# Design review of a minibinder against Immunity protein 51

The starting design is a helical, 94-residue minibinder modelled against Immunity protein 51 from Bacteroidota. Helices 1, 2 and 4, along with the loop after helix 1, rest on a largely acidic surface.

Target sequence: MRAFPDSLHIFAPLKIIKLNNRSVENYAPFKIKADDYYLIKAEIELLPEYMMLFAKHGYEPNGYCWEGHIIQILEKVNPDLLAHIEFDPEAGGFYAVADSEASQLAFVHTLSPIFQDMETLEAYIRTADRERVDD

Starting design: GELSEEELYRKVKERYLRLKAEKGIARPPSPSELREKIERAKRDAARLLGGKLPEDPEEVKRRLLEALRAAEGRPKSQDPVVKVLIYHEIEQAQ

Modelled complex:
Amino acid sequence: MRAFPDSLHIFAPLKIIKLNNRSVENYAPFKIKADDYYLIKAEIELLPEYMMLFAKHGYEPNGYCWEGHIIQILEKVNPDLLAHIEFDPEAGGFYAVADSEASQLAFVHTLSPIFQDMETLEAYIRTADRERVDD
Amino acid sequence: GELSEEELYRKVKERYLRLKAEKGIARPPSPSELREKIERAKRDAARLLGGKLPEDPEEVKRRLLEALRAAEGRPKSQDPVVKVLIYHEIEQAQ
Repeated sequence: MRAFPDSLHIFAPLKIIKLNNRSVENYAPFKIKADDYYLIKAEIELLPEYMMLFAKHGYEPNGYCWEGHIIQILEKVNPDLLAHIEFDPEAGGFYAVADSEASQLAFVHTLSPIFQDMETLEAYIRTADRERVDD
Repeated sequence: GELSEEELYRKVKERYLRLKAEKGIARPPSPSELREKIERAKRDAARLLGGKLPEDPEEVKRRLLEALRAAEGRPKSQDPVVKVLIYHEIEQAQ
């Protein structure tokens, strides 16, 4: 009890985050912004667990690596979405722009559960076509 | 011969615009997106030019064109330079 506060303390931060800002919803590792364009990003340099996972499989864990894997995952699980996403990655980050809020949300609803399940993500990484990842 | 600076820059710009069109979302960026892309391009330019961005915009342009020539035959090295040159031109036109 002393080392761990009551349950109200645990739930309060999550409730506040979810109620105050769509960008703080649990779309990890992705963050989104919807103002005059529909941004999707992952700040790879702040995500060492993913860097380690991609590096384990022989990839440079940069935005081009994420782009190549995400394209191949989407081809399998939501291929129609690819026509609605403009990828613009960098060495330090994954960046993409959706053509609508619906496409932006479809992206994170499709990919966030996969990326949050390391066993599932690793299975996709293991079976990816390496020649199609431009890391 | 060797392409003039103007011809090289024109070819780089044309290739970048073609690549954007092939991705299926080929539109001018919104004001917020443009601002972000310009700031990202400045960071990339500094990295490409050895960590320090020259103060003179013409020197920045000249050095980026040198980097493009040096990266000939290496698409992974060329594509970031192409992007940075486009956004450098856009910023200088403002």

Binder Lys20, Lys37, Arg40 and Lys83 form salt bridges along the target strand and loop carrying Glu86, Asp88 and Glu90. Helix 2 also meets target Asp36 and Tyr37, while helix 4 reaches the target's terminal Asp134 and Asp135. All structures and binding effects here are inferred by computation, not measured.

Step 1. Glu33Ile + Asp44Glu changes two acids on helix 2. Glu33 rests on target Tyr37 near Glu86, and Asp44 lies near target Glu90. The pair is predicted to be harmful, and no reliable pose emerges. Removing one like-charge pairing is apparently not enough.

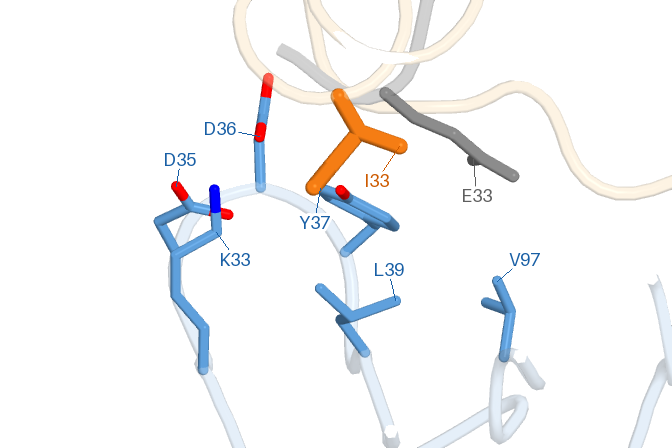
Glu33Ile overlaid on the earlier pose, with the old side chain gray, the new one orange and target residues, including Asp36 and Tyr37, blue. Dashes in these pictures mark polar contacts in a single prediction; the text counts only contacts that most of the models share.

Step 2. Glu33Gln + Glu36Trp alters two contacts with target Tyr37, the packing of Glu33 and a hydrogen bond from Glu36. The modelled interaction gets weaker. The new contacts are uncertain, but tryptophan cannot accept a hydrogen bond as glutamate does, which may contribute.

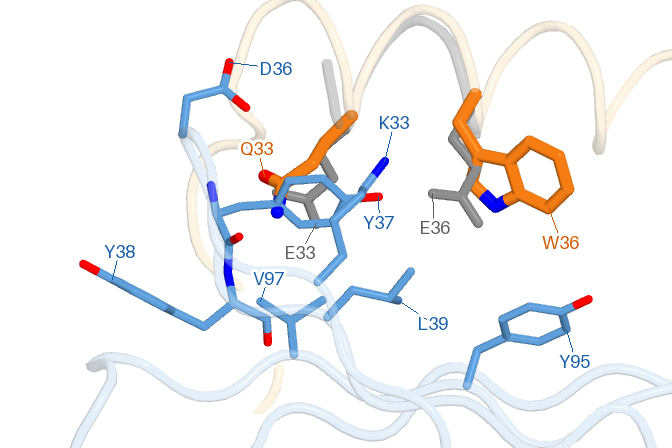
Glu33Gln + Glu36Trp overlaid on the earlier pose, near target Asp36, Tyr37 and Tyr95.

Step 3. Ser30Tyr + Glu33Trp puts aromatics where a loop serine hydrogen-bonds to target Asp36 and a glutamate meets target Tyr37. This is predicted to be harmful. The binder finds no dependable placement, perhaps because the rings crowd that target loop.

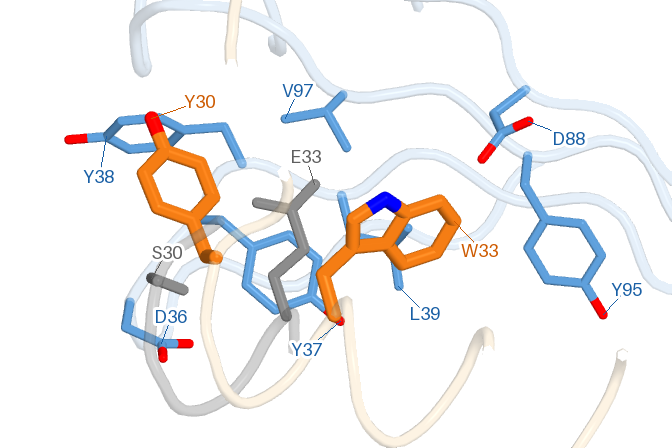
Ser30Tyr + Glu33Trp with target Asp36, Tyr37 and Tyr95.

Step 4. Ser32Ala + Lys76Gly removes a hydroxyl bonded to target Asp36 and a helix 4 side chain that salt-bridges to target Asp134 and lies against Asp135. The change is predicted to be harmless, though no improvement, and is not kept. In a different pose, Ala32 has no lasting contact and Gly76 grazes target Ala83. Repositioning may offset the losses.

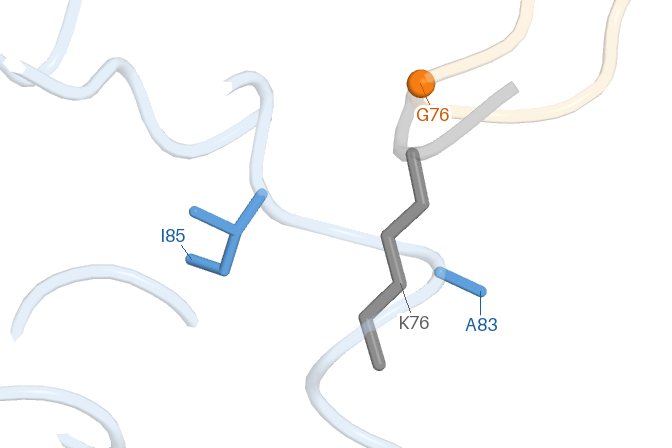
Lys76Gly near target Ala83 and Ile85, with the old binder overlaid on the new pose.

Step 5. Lys23Phe + Asp44Thr replaces a helix 1 lysine paired with target Glu67 and the acid near target Glu90. The modelled interaction weakens, leaving the pose unresolved. Losing a positive charge against this acidic surface is a plausible cause.

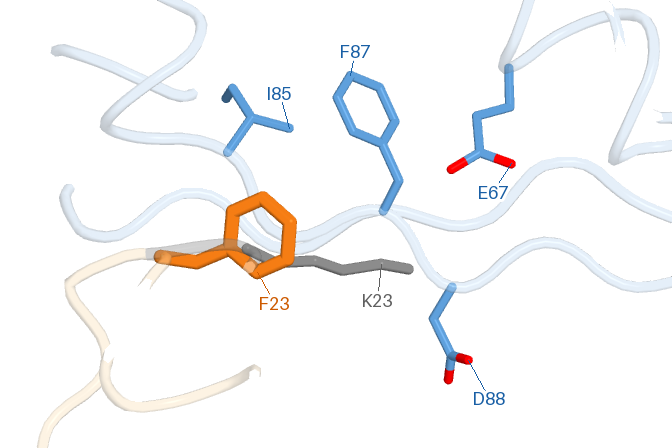
Lys23Phe overlaid on the earlier pose, near target Glu67, Ile85 and Phe87.

Step 6. Glu33Ile + Glu36Ala makes both glutamates touching target Tyr37 nonpolar. The predicted effect is harmful, with no clear pose. Small and large replacements at position 36 have now fared alike, but each came with a mutation at position 33.

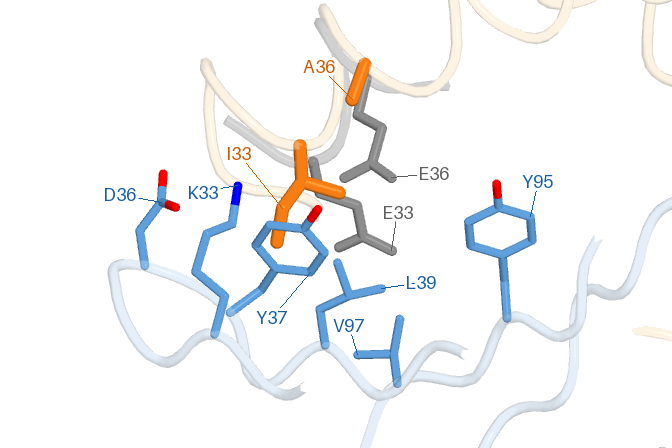
Glu33Ile + Glu36Ala overlaid on the earlier pose, near target Tyr37, Leu39 and Tyr95.

Step 7. Ser32Met + Glu33Phe puts hydrophobic groups in place of the helix 2 partners of target Asp36 and Tyr37. A weaker modelled interaction follows. Placement is uncertain, but this patch may prefer polar neighbours.

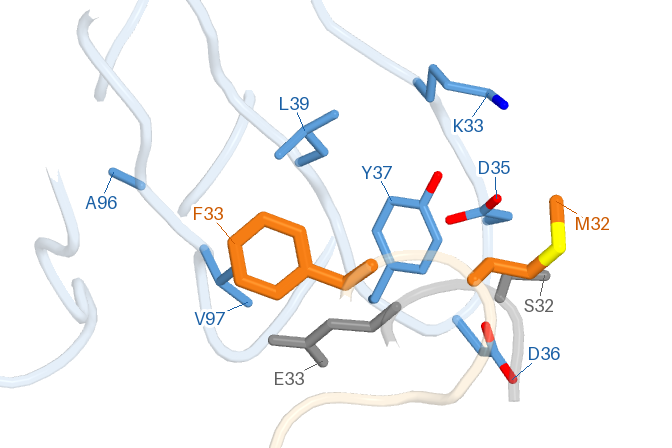
Ser32Met + Glu33Phe with target Asp36, Tyr37 and Val97.

Step 8. Lys23Arg + Ala26Pro changes the partner of target Glu67 and a loop alanine without a stable contact. The pair is predicted to be harmless, but brings no gain and is dropped. No trustworthy pose shows why, although keeping the charge at position 23 could explain the contrast with step 5.

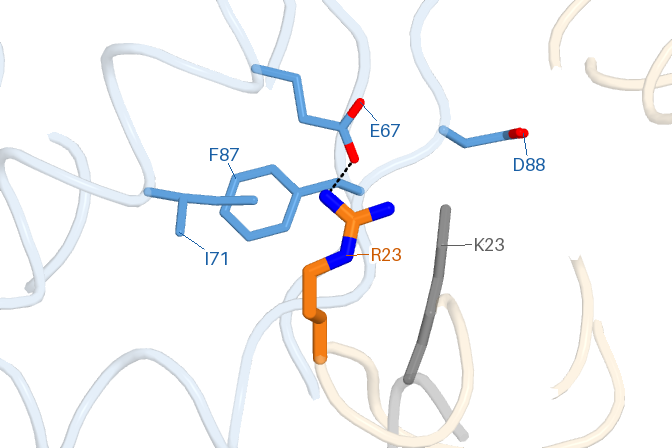
Lys23Arg with target Glu67, Phe87 and Asp88.

Step 9. Val12Leu + Glu33Ile alters a helix 1 valine with no lasting target contact and the glutamate on target Tyr37. The modelled interaction gets weaker and the pose is unsettled. Suspicion falls on losing Glu33, though Leu12 could disturb the binder's own packing.

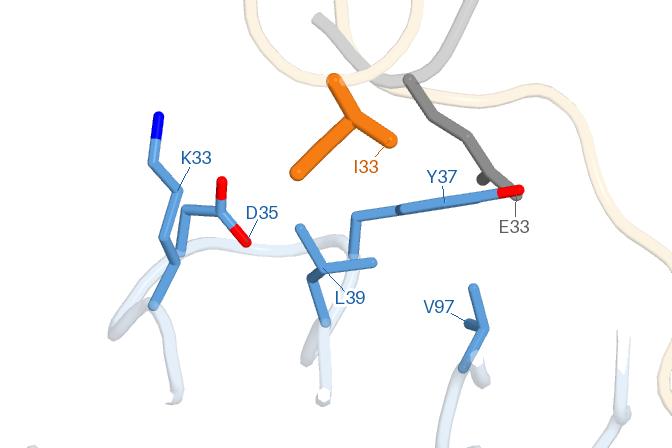
Glu33Ile with target Tyr37, Leu39 and Val97.

Step 10. Ser32Ala + Pro80His removes the hydroxyl bonded to target Asp36 and replaces a helix 4 proline that only brushes target Tyr64. The modelled interaction gets much stronger, and this variant replaces the starting design as the current lead. His80 hydrogen-bonds to target Tyr64 and nestles against it and Ala91, while Ala32 holds no steady contact. As the pose shifts, binder Tyr16 and Lys20 engage target Asp88, and Lys23 trades target Glu67 for the backbone of Leu82. Binder Ser30 and Arg40 lose their bonds to target Asp36 and Asp88, respectively. Histidine's ring and polar nitrogens suit a tyrosine partner and may drive the gain, but neither mutation is tested alone.

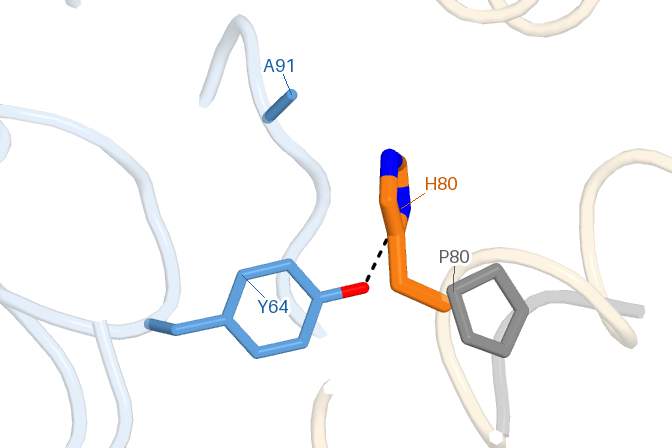
Pro80His with target Tyr64 and Ala91.

Step 11. Ile25Asn + Arg40Tyr changes two well-connected residues of the current lead. Loop residue Ile25 lies across target His84 to Glu86 and Val97 to Asp99, its backbone bonded to Glu86. Arg40, on helix 2, salt-bridges to target Glu90 and hydrogen-bonds to Tyr95, packing against both. The pair is predicted to be very harmful. No reliable pose remains, and lost hydrophobic packing and lost charge could both contribute.

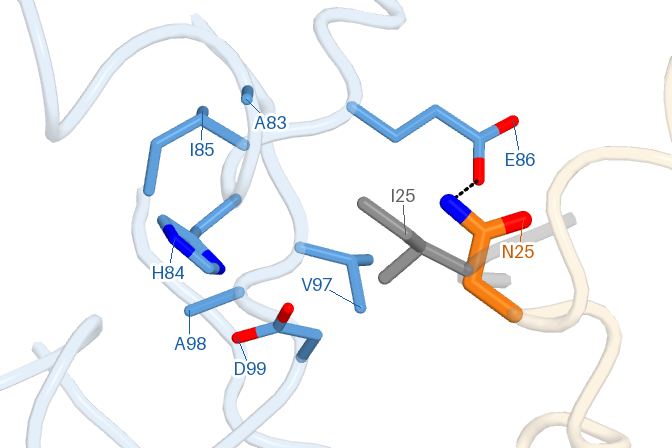
Ile25Asn with target His84, Ile85, Glu86 and Val97.

Step 12. Lys37Arg + Asp44Gly acts on helix 2, where Lys37 now only skims target Tyr37 and Asp88, and Asp44 sits near target Glu45 and Glu90. The modelled interaction becomes far weaker, without a definite pose. The old contacts do not explain this, though glycine may destabilize the helix.

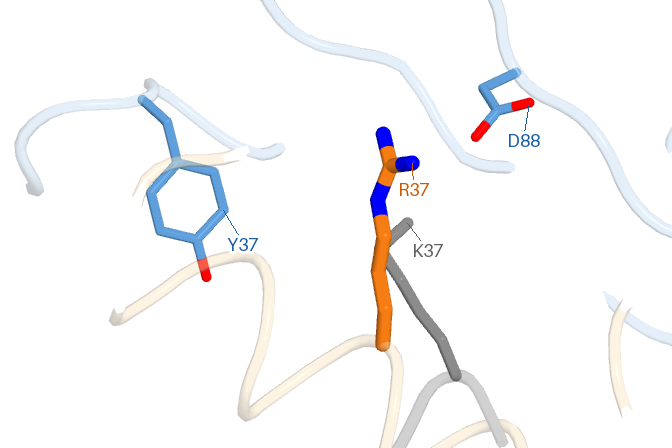
Lys37Arg with target Tyr37 and Asp88.

Step 13. Lys37Trp + Lys83Phe replaces that lightly engaged lysine and one on helix 4 that bridges target Asp88 and Glu90 and bonds to the Asp88 backbone. The prediction is strongly harmful. New contacts cannot be assigned, but phenylalanine supplies neither charge nor hydrogen bonds, which probably matters beside this acidic loop.

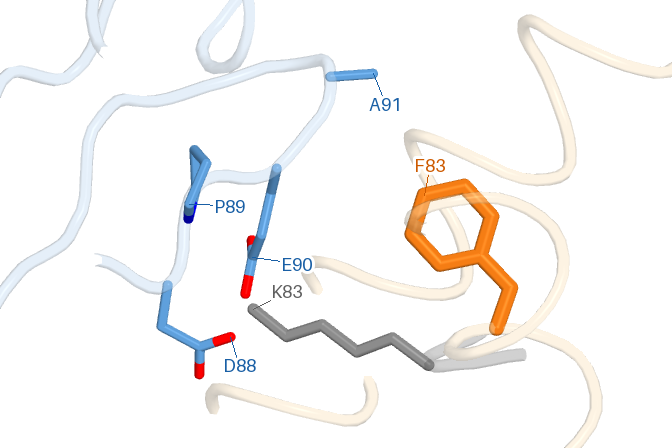
Lys83Phe overlaid on the earlier pose, near target Asp88, Pro89 and Glu90.

Step 14. Ile25Val + Glu33Arg shortens the side chain lying across the target's strands and reverses the charge beside target Tyr37. The modelled interaction weakens sharply, with no secure placement. Reduced packing may matter, but every earlier pair that altered Glu33 also fared poorly, so valine cannot be singled out.

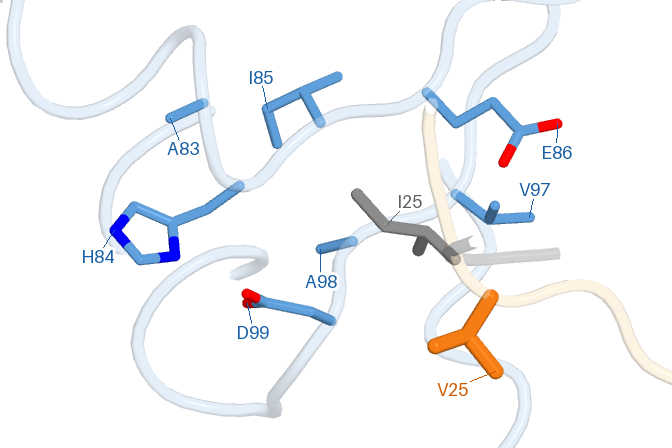
Ile25Val overlaid on the earlier pose, near target His84, Glu86 and Val97.

Step 15. Gly24Arg + Lys37Tyr changes a loop glycine in slight contact with target Glu86 and the lysine skimming target Tyr37 and Asp88. This is predicted to be very harmful, and the pose is undetermined. Such light contacts explain little, but glycine may allow a backbone turn that positions binder Ile25.

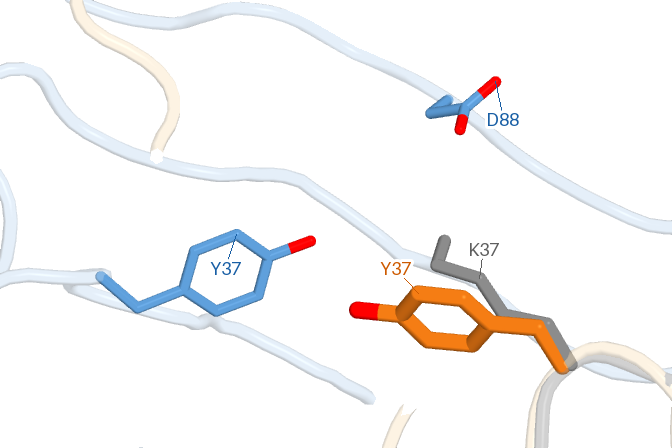
Lys37Tyr overlaid on the earlier pose, near target Tyr37 and Asp88.

Step 16. Lys20Arg + Arg40Tyr replaces the helix 1 lysine bridging target Glu86 and Asp88 and the arginine holding target Glu90 and Tyr95. The modelled interaction gets much weaker. Arg20 pairs only with target Asp88, and Tyr40 keeps the packing but neither polar bond. In the shifted pose, binder Glu36 gains target Lys41, and Lys37 gains target Glu90 and the Asp88 backbone, while binder Tyr16 and Lys23 lose hydrogen bonds. The new pairings apparently cannot repay these losses.

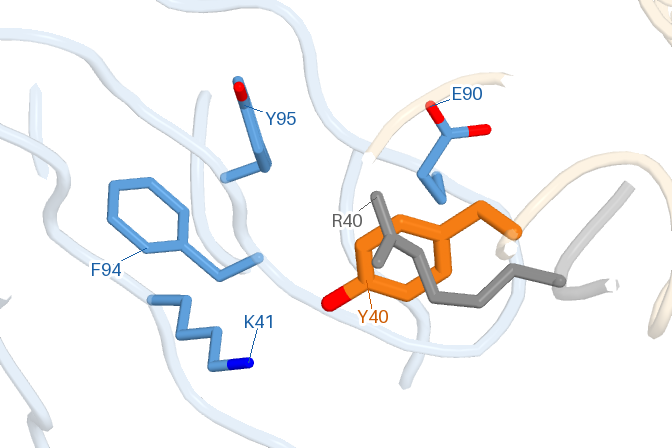
Arg40Tyr with target Lys41, Glu90 and Tyr95.

Step 17. Arg10Glu + His80Arg changes a helix 1 residue with no stable target contact and the histidine against target Tyr64 and Ala91. The pair is predicted to be helpful and becomes the current lead. Arg80 still lies against target Tyr64 and adds a hydrogen bond to the Val133 backbone, while Glu10 makes no lasting contact. Binder Tyr16 loses its bond to target Asp88, and Lys76 loses a salt bridge to target Glu67 and a backbone bond to Asp134. Arginine's reach and charge may suit the target's acidic terminus, although an indirect effect of Glu10 cannot be excluded.

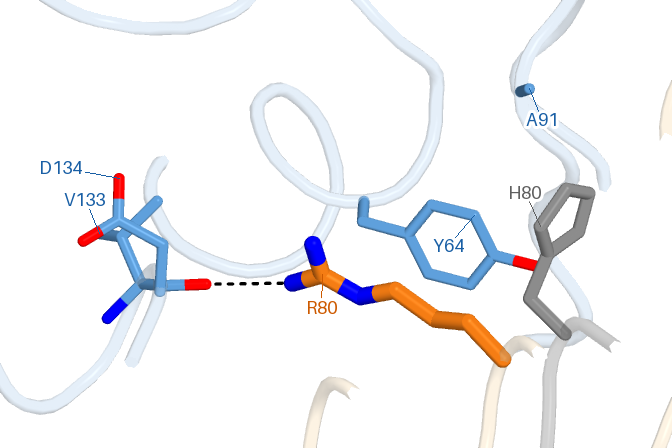
His80Arg with target Tyr64, Ala91, Val133 and Asp134.

The best design overall carries Arg10Glu + Ser32Ala + Pro80Arg. Its interface is confidently predicted, and its modelled interaction is much stronger than that of the starting design.

Final design: GELSEEELYEKVKERYLRLKAEKGIARPPSPAELREKIERAKRDAARLLGGKLPEDPEEVKRRLLEALRAAEGRPKSQDRVVKVLIYHEIEQAQ

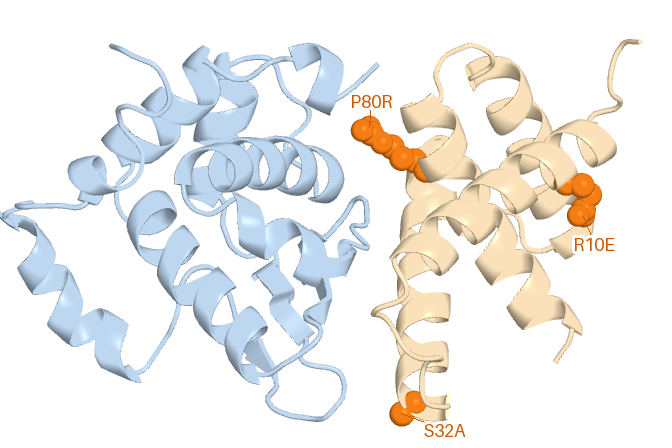
The final complex, with the target pale blue, the binder pale orange and side chains that differ from the start as orange spheres.

The predictions favor positive side chains along the target's Glu86, Asp88 and Glu90, supplied by binder Lys20, Lys37, Arg40 and Lys83. Beside them, hydrophobic Ile25 covers the target's strands and Lys23 donates hydrogen bonds to the target backbone. Binder Arg27 and Arg47 pair with target Asp36 and Glu45, while binder Arg74, Lys76 and Ser77 hold the target's acidic tail. Both improvements give binder position 80 a side chain that can lie against target Tyr64 and also form a hydrogen bond, with arginine in the best design.

The predictions also favor keeping binder Glu33 against target Tyr37 and leaving Gly24 and Asp44 alone, even though Asp44 sits near a like charge. They disfavor aromatics in place of the interface lysines and Arg40, smaller or polar residues at position 25, and bulky hydrophobic groups facing target Asp36 and Tyr37. Because every mutation is tested in a pair, these preferences for single positions remain inferences.